The target is signal peptidase I from Bacteriovorax sp. Seq25_V.

Target sequence: MELISIKDYIERIMDKNEFQILKEEIKLKNLEVDIISDSMGPYIKVGQAVEVTRVDDEFLKPFDIIIFRGVNNKLICHFILKVIDDYIITCSTKNIKNRDLPILKDNLLGKVVGIELPFFIKLKVFFYYLFS

Starting minibinder: DEDVLVPPYERLYGLLPPAVQEAFSRFMPVKEEARRELIAALREGRGSQEELQRRYRERERRALDRL

Folding the sequences together gives this model.
Amino acid sequence: MELISIKDYIERIMDKNEFQILKEEIKLKNLEVDIISDSMGPYIKVGQAVEVTRVDDEFLKPFDIIIFRGVNNKLICHFILKVIDDYIITCSTKNIKNRDLPILKDNLLGKVVGIELPFFIKLKVFFYYLFS
Amino acid sequence: DEDVLVPPYERLYGLLPPAVQEAFSRFMPVKEEARRELIAALREGRGSQEELQRRYRERERRALDRL
């Protein structure tokens, strides 16, 4: 067994295991998390606390606001554009023309509850991608 | 940068060796205080998101270095 400090052990656990712990915790109860960027503005504000629930794959729909693990183990809060087999395509409300890199459903944490995008935003996004 | 910050989770504590559990219990209150200050500053607009997140990570780093 390699010698590592308690500091390094804690860092390794936080870096590698935090997402899996969150996936287990959300099975037991909804999570409350804080939004620290304006990527979903103006509908979700910086500093806002949101409630996140576990969602089964079959109930994922376009325009659901979800939290997922992005690159470098960063947690992202964006909305669904479409679901294709094992992949979810998302984007932010601040940049609806820029699709995020596709994510595997294994990287989904959950769905934000109690907040819904206005219908006219859904229409704007829908028509943008229909004519693209 | 990250869109989302989560609170510490108690389930992790119970799976760690006792010496690590003790260190984690000293670290997590400092991290939690830093998180609360970050959220308060963001809500009040007391600096840029990038700078406030950097200060948070630095406080976390310093707390880890004391272990």

All structures and binding changes described here were predicted by computation, and none was confirmed by measurement.

## Mutant 1: position 20

The swap p.Val20Ala was favored by the calculation and was carried forward. In the binder's second helix, Val20 had rested against Tyr9 and Ile10 of the target, whereas alanine only grazed them and nearby Ile6. Elsewhere, binder Leu12 reached target Met14 as binder Lys31 left it, and binder Arg43 gained a salt bridge to target Asp34. The smaller side chain may have let the binder settle differently.

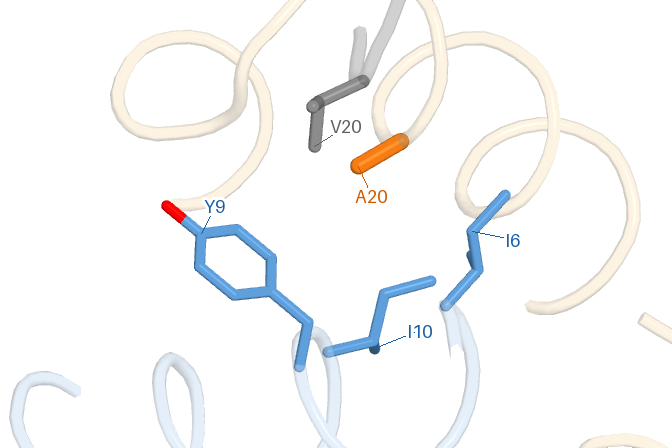
The p.Val20Ala swap beside target Ile6, Tyr9 and Ile10, with the old side chain gray, the new one orange and target residues blue. Only one of the repeated predictions is pictured each time, with dashes for its possible hydrogen bonds; the text goes by what most predictions agree on, which may be fewer bonds.

## Mutant 2: position 53

The calculation was indifferent to p.Gln53Lys, so the best design so far stayed as it was. From the binder's third helix, glutamine and lysine both lay against target Ile36 and hydrogen-bonded to its backbone. Each has a long stem and a hydrogen-bond donor at the tip, which probably made them interchangeable.

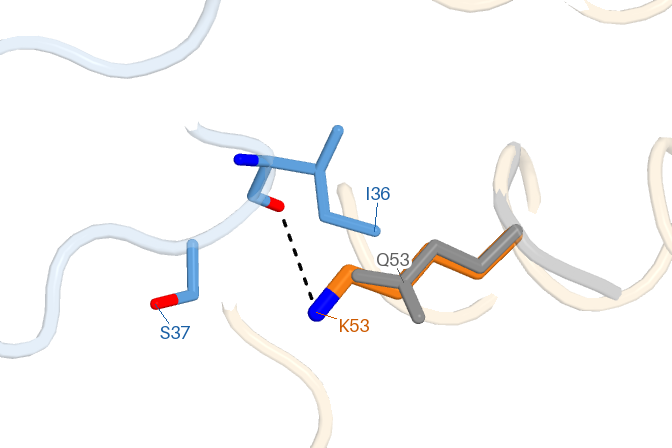
The p.Gln53Lys swap near target Ile36 and Ser37.

## Mutant 3: positions 18, 24 and 30

Together, p.Pro18Ile, p.Phe24Ala and p.Val30Gly were strongly disfavored by the calculation and were dropped. The binder could no longer be placed reliably. Of these second-helix residues, only Phe24 had made steady contact, covering target Ile10. Losing that ring may have mattered, though glycine could also have loosened the helix.

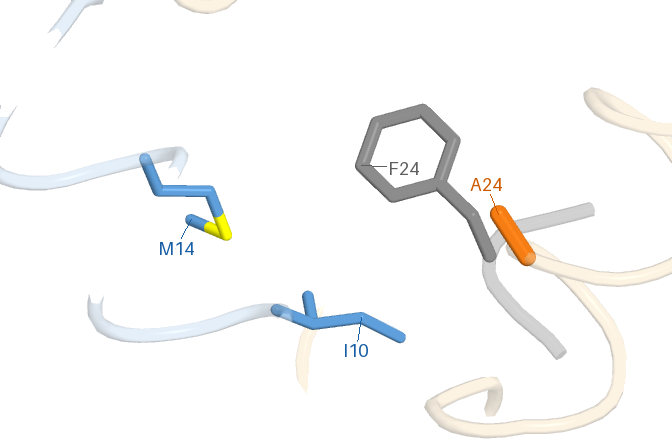
The p.Phe24Ala swap near target Ile10 and Met14, with the mutant laid onto the earlier design's pose.

## Mutant 4: positions 3, 4, 65 and 67

A mutant combining p.Asp3Gly, p.Val4Ala, p.Asp65Asn and p.Leu67Asp was heavily disfavored and set aside. No dependable pose emerged. In the binder's opening loop, Asp3 had hydrogen-bonded to target Ser37, Ser39 and the Cys77 backbone, while Val4 had nestled against target Val33, Ile67 and Leu75. At the other end, binder Asp65 had formed a salt bridge with target Lys7, and binder Leu67 had hardly touched the target. With both polar and hydrophobic groups removed, no single swap could be blamed.

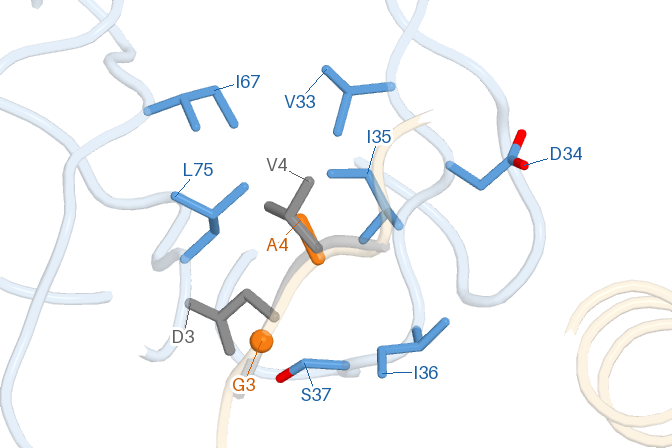
The p.Asp3Gly and p.Val4Ala swaps near target Val33, Asp34, Ile36, Ser37, Ile67 and Leu75.

## Mutant 5: positions 5, 37 and 49

The calculation favored p.Leu5Ile, p.Glu37Asp and p.Gln49Glu, and this mutant became the best design so far. Binder Ile5 preserved the backbone pairing with target Asp34 and the contact with target Ile36. Its branched side chain suits an extended backbone, which may have helped. In the third helix, Glu49 kept glutamine's contact with target Ser37 and hydrogen bond to the Asp38 backbone, and also leaned against Asp38. Binder position 37 made no lasting contact either way, while binder Asp3 gained a hydrogen bond to target His78. The credit could not be divided among the swaps.

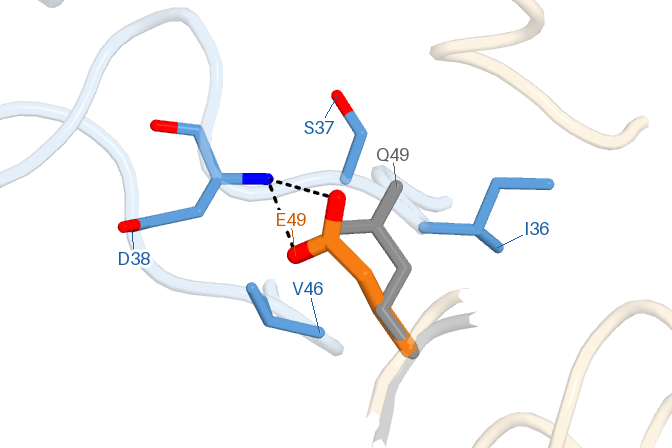
The p.Gln49Glu swap beside target Ile36, Ser37, Asp38 and Val46.

## Mutant 6: positions 3 and 35

The pair p.Asp3Phe and p.Arg35His was disfavored by the calculation and was not kept. Phenylalanine only brushed the target, losing the hydrogen bonds of binder Asp3, including its backbone pairing with target Ile36 and Leu75. In the second helix, His35 made a hydrogen bond to target Asp34 where arginine had made a salt bridge, and binder Arg43 lost its own bridge to Asp34. Either swap could have contributed.

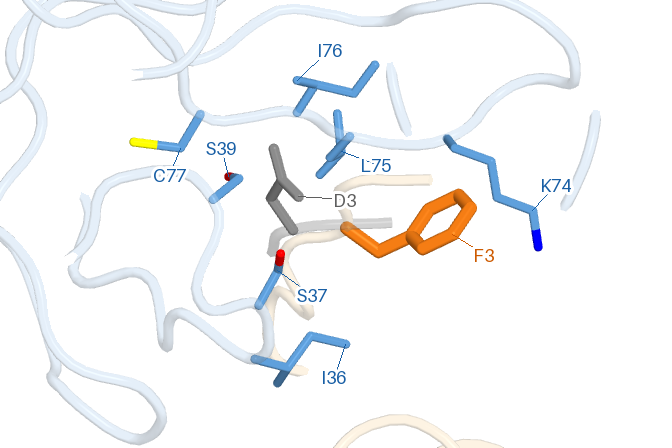
The p.Asp3Phe swap near target Ile36, Ser37, Ser39, Leu75 and Cys77.

## Mutant 7: position 15

On its own, p.Leu15Arg was disfavored, and leucine was retained. In the binder's first helix, Leu15 had lain against target Ile13 and Asn17. Arginine gave up those contacts for a salt bridge to target Glu24. An exposed ion pair competes with water, and this one apparently did not repay the lost packing.

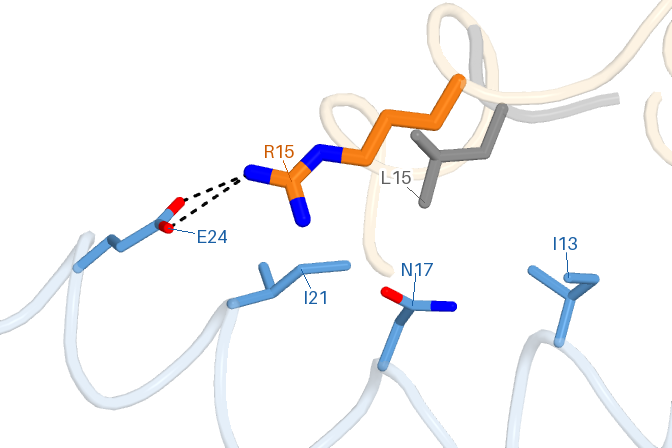
The p.Leu15Arg swap with target Ile13, Asn17, Ile21 and Glu24.

## Mutant 8: position 12

The calculation strongly disfavored p.Leu12Ser, which was discarded. Leu12, also in the binder's first helix, had sat against target Met14 and Ile21, but the short, polar serine held no contact. Binder Arg11 also came away from target Ile21, and binder Leu15 from target Ile13 and Asn17. Leucine thus seemed to anchor its helix to this hydrophobic patch.

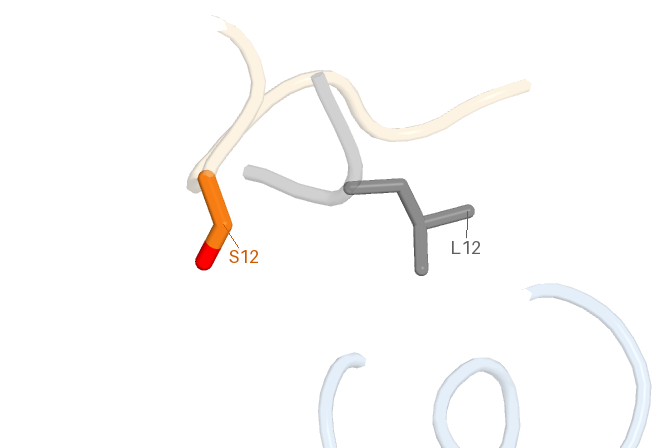
The p.Leu12Ser swap, with the old binder laid onto the new pose and no target residue close enough to draw.

## Mutant 9: positions 1, 2, 3 and 20

The set p.Asp1Leu, p.Glu2Trp, p.Asp3Thr and p.Ala20Val was disfavored by a wide margin and left behind. Binder Leu1 found no steady partner, and Trp2 kept contact with target Lys74 but not Ile36. Thr3 preserved the backbone pairing yet lost the hydrogen bonds to target Ser37, Ser39 and His78, suggesting that pairing alone was not enough. However, restoring Val20 against target Tyr9 and Ile10 also undid an earlier favored swap, and binder Arg43 lost its salt bridge to target Asp34.

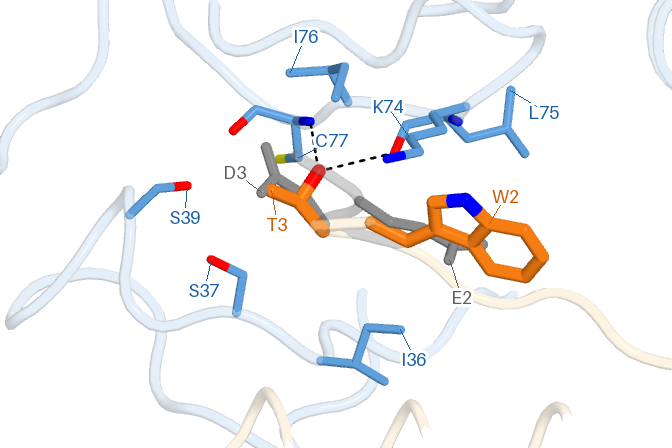
The p.Asp3Thr and p.Glu2Trp swaps near target Ile36, Ser37, Ser39, Lys74 and Cys77.

## Mutant 10: positions 9, 53, 60 and 61

With p.Tyr9His, p.Gln53Lys, p.Glu60Val and p.Arg61Glu, the mutant was favored by the calculation and became the best design so far. In the binder's third helix, Arg61 had faced the like charge of target Lys7. Glutamate turned that into a salt bridge, a plausible source of the gain, although it now sat near target Glu11. In the binder's opening loop, His9 kept tyrosine's contacts with target Ile21 and Leu22 and traded Glu25 for Glu18. Binder Lys53, neutral when tried alone, still held target Ile36, and Val60 stayed out of the interface.

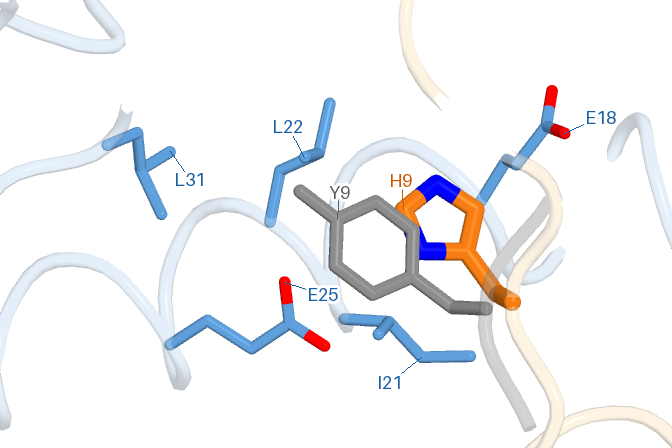
The p.Tyr9His swap beside target Glu18, Ile21, Leu22, Glu25 and Leu31.

## Mutant 11: positions 9 and 17

The swaps p.His9Ile and p.Pro17Met were jointly favored, and both were carried forward. Binder Ile9 touched the same target residues as histidine, Glu18, Ile21 and Leu22, with a hydrophobic side chain that may have suited the last two better. In the loop before the binder's second helix, Met17 kept proline's contact with target Tyr9 and added a backbone hydrogen bond to it. Unlike proline, methionine has a backbone NH to offer. Binder Lys31 also gained a salt bridge to target Glu18.

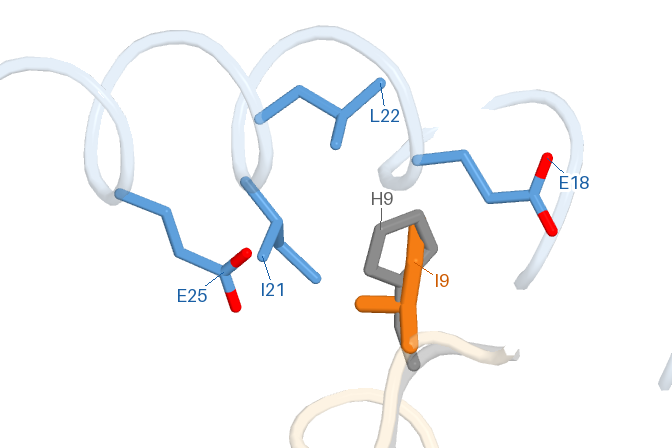
The p.His9Ile swap beside target Glu18, Ile21, Leu22 and Glu25.

## Mutant 12: positions 3, 4, 5 and 61

The calculation sharply disfavored p.Asp3Leu, p.Val4Lys, p.Ile5Tyr and p.Glu61Asp, and none was kept. The binder's placement became uncertain, so the new contacts could not be read. Leucine lacked the carboxylate of binder Asp3, and lysine put a charge where Val4 had met hydrophobic target Val33, Ile67 and Leu75. Both looked like poor matches, though the bulkier Tyr5 or shorter Asp61 could have added to the loss.

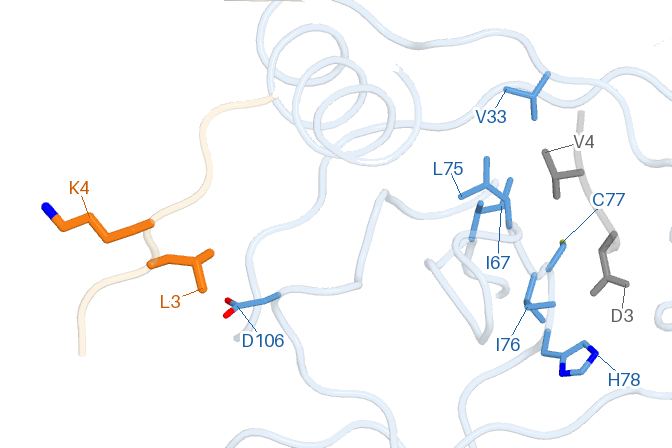
The p.Asp3Leu and p.Val4Lys swaps near target Val33, Ile67, Leu75, Cys77 and His78, with the mutant laid onto the earlier design's pose.

## Mutant 13: positions 3, 9 and 43

Combining p.Asp3Tyr, p.Ile9Met and p.Arg43Phe was also strongly disfavored, leaving the best design so far unchanged. No trustworthy pose was found. In the binder's second helix, Arg43 had formed a salt bridge with target Asp34 and a hydrogen bond to the backbone of target Gly47, and phenylalanine's ring can make neither. Binder Asp3 was lost at the same time, and the milder change at position 9 could not be judged separately.

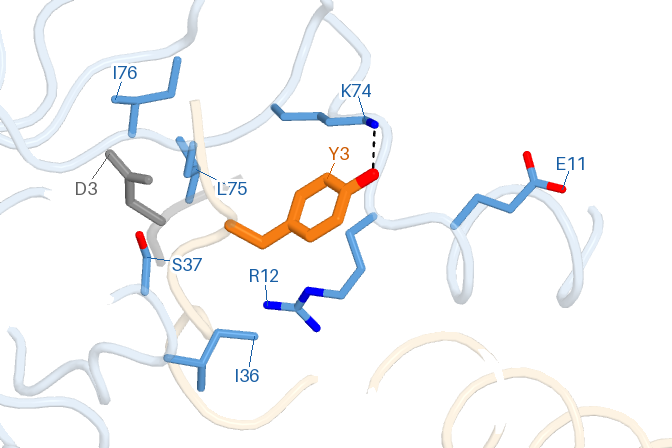
The p.Asp3Tyr swap near target Ile36, Ser37, Lys74, Leu75 and Ile76.

## Mutant 14: positions 3, 9, 23 and 61

The mutant carrying p.Asp3Phe, p.Ile9Leu, p.Ala23Met and p.Glu61Asp was heavily disfavored by the calculation and was dropped. Binder Phe3 made backbone hydrogen bonds with target Ile36 and Ser37 but lost aspartate's side-chain network. Binder Asp61, perhaps too short, lost the salt bridge to target Lys7 while remaining near negatively charged Glu11. Binder Leu9 kept isoleucine's partners, and Met23 in the second helix leaned on target Ile6, evidently without offsetting the losses.

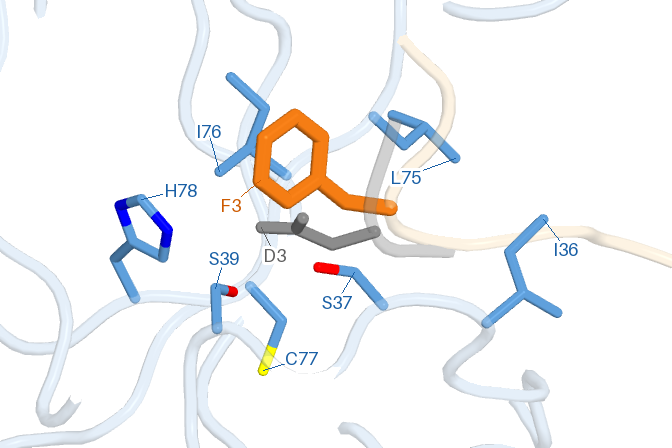
The p.Asp3Phe swap among target Ile36, Ser37, Ser39, Ile76, Cys77 and His78.

## Mutant 15: positions 39 and 64

Paired, p.Ile39Glu and p.Leu64Phe were strongly disfavored and were not adopted. The calculation could not settle on a pose. Ile39, in the binder's second helix, had rested against target Asp34, so glutamate may have brought like charges together. Leu64, in the third helix, had fitted against target Lys7 and Glu11, where a rigid ring may have been too bulky.

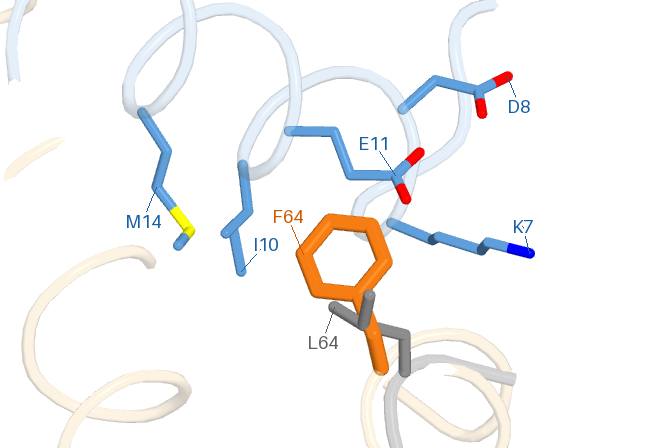
The p.Leu64Phe swap near target Lys7, Ile10, Glu11 and Met14, with the mutant laid onto the earlier design's pose.

## Mutant 16: positions 3, 12, 20 and 31

The swaps p.Asp3Tyr, p.Leu12Tyr, p.Ala20Met and p.Lys31Ser were greatly disfavored by the calculation and were discarded. The binding geometry was again unresolved. Besides removing binder Asp3, they enlarged Leu12 beside target Met14, Glu18 and Ile21, enlarged Ala20 beside target Tyr9, and removed the lysine that had paired with target Glu18. Crowding and lost polar contacts were both possible causes.

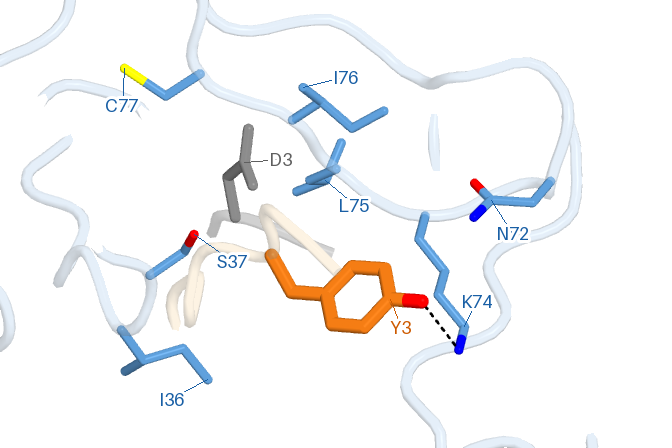
The p.Asp3Tyr swap near target Ile36, Ser37, Lys74, Leu75, Ile76 and Cys77.

## What the predictions favored

Mutant 11 was the best design overall, strongly favored over the start and with a confidently predicted interface. It carried p.Leu5Ile, p.Tyr9Ile, p.Pro17Met, p.Val20Ala, p.Glu37Asp, p.Gln49Glu, p.Gln53Lys, p.Glu60Val and p.Arg61Glu.

Final sequence: DEDVIVPPIERLYGLLMPAAQEAFSRFMPVKEEARRDLIAALREGRGSEEELKRRYRERVERALDRL

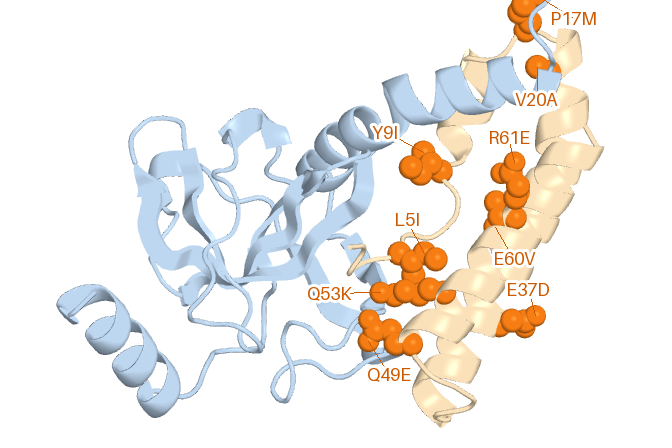
The final complex, with the target pale blue, the binder pale orange and side chains that differ from the start as orange spheres.

The predictions favored an opening loop that paired its backbone with target Asp34, Ile36 and Leu75. There, binder Asp3 hydrogen-bonded to target Ser37, Ser39 and His78, while Val4 and Ile5 supplied compact hydrophobic contacts. Every mutant lacking Asp3 was disfavored, although each carried other swaps too.

Along the target's helical surface, the predictions favored leucine at binder positions 12 and 15 and a small alanine at 20, each supported by a single swap. Ile9, Met17 and Phe24 added hydrophobic cover, on less direct evidence.

The favored design also matched the target's charges, with binder Arg35 and Arg43 at target Asp34, binder Lys31 at target Glu18, and binder Glu61 and Asp65 at target Lys7. Position 53 accepted glutamine or lysine. The predictions argued against replacing Asp3, putting a small polar residue at 12 or trading the packing at 15 for a salt bridge. More tentatively, they argued against a charge at 4, an acid at 39 or a ring at 64.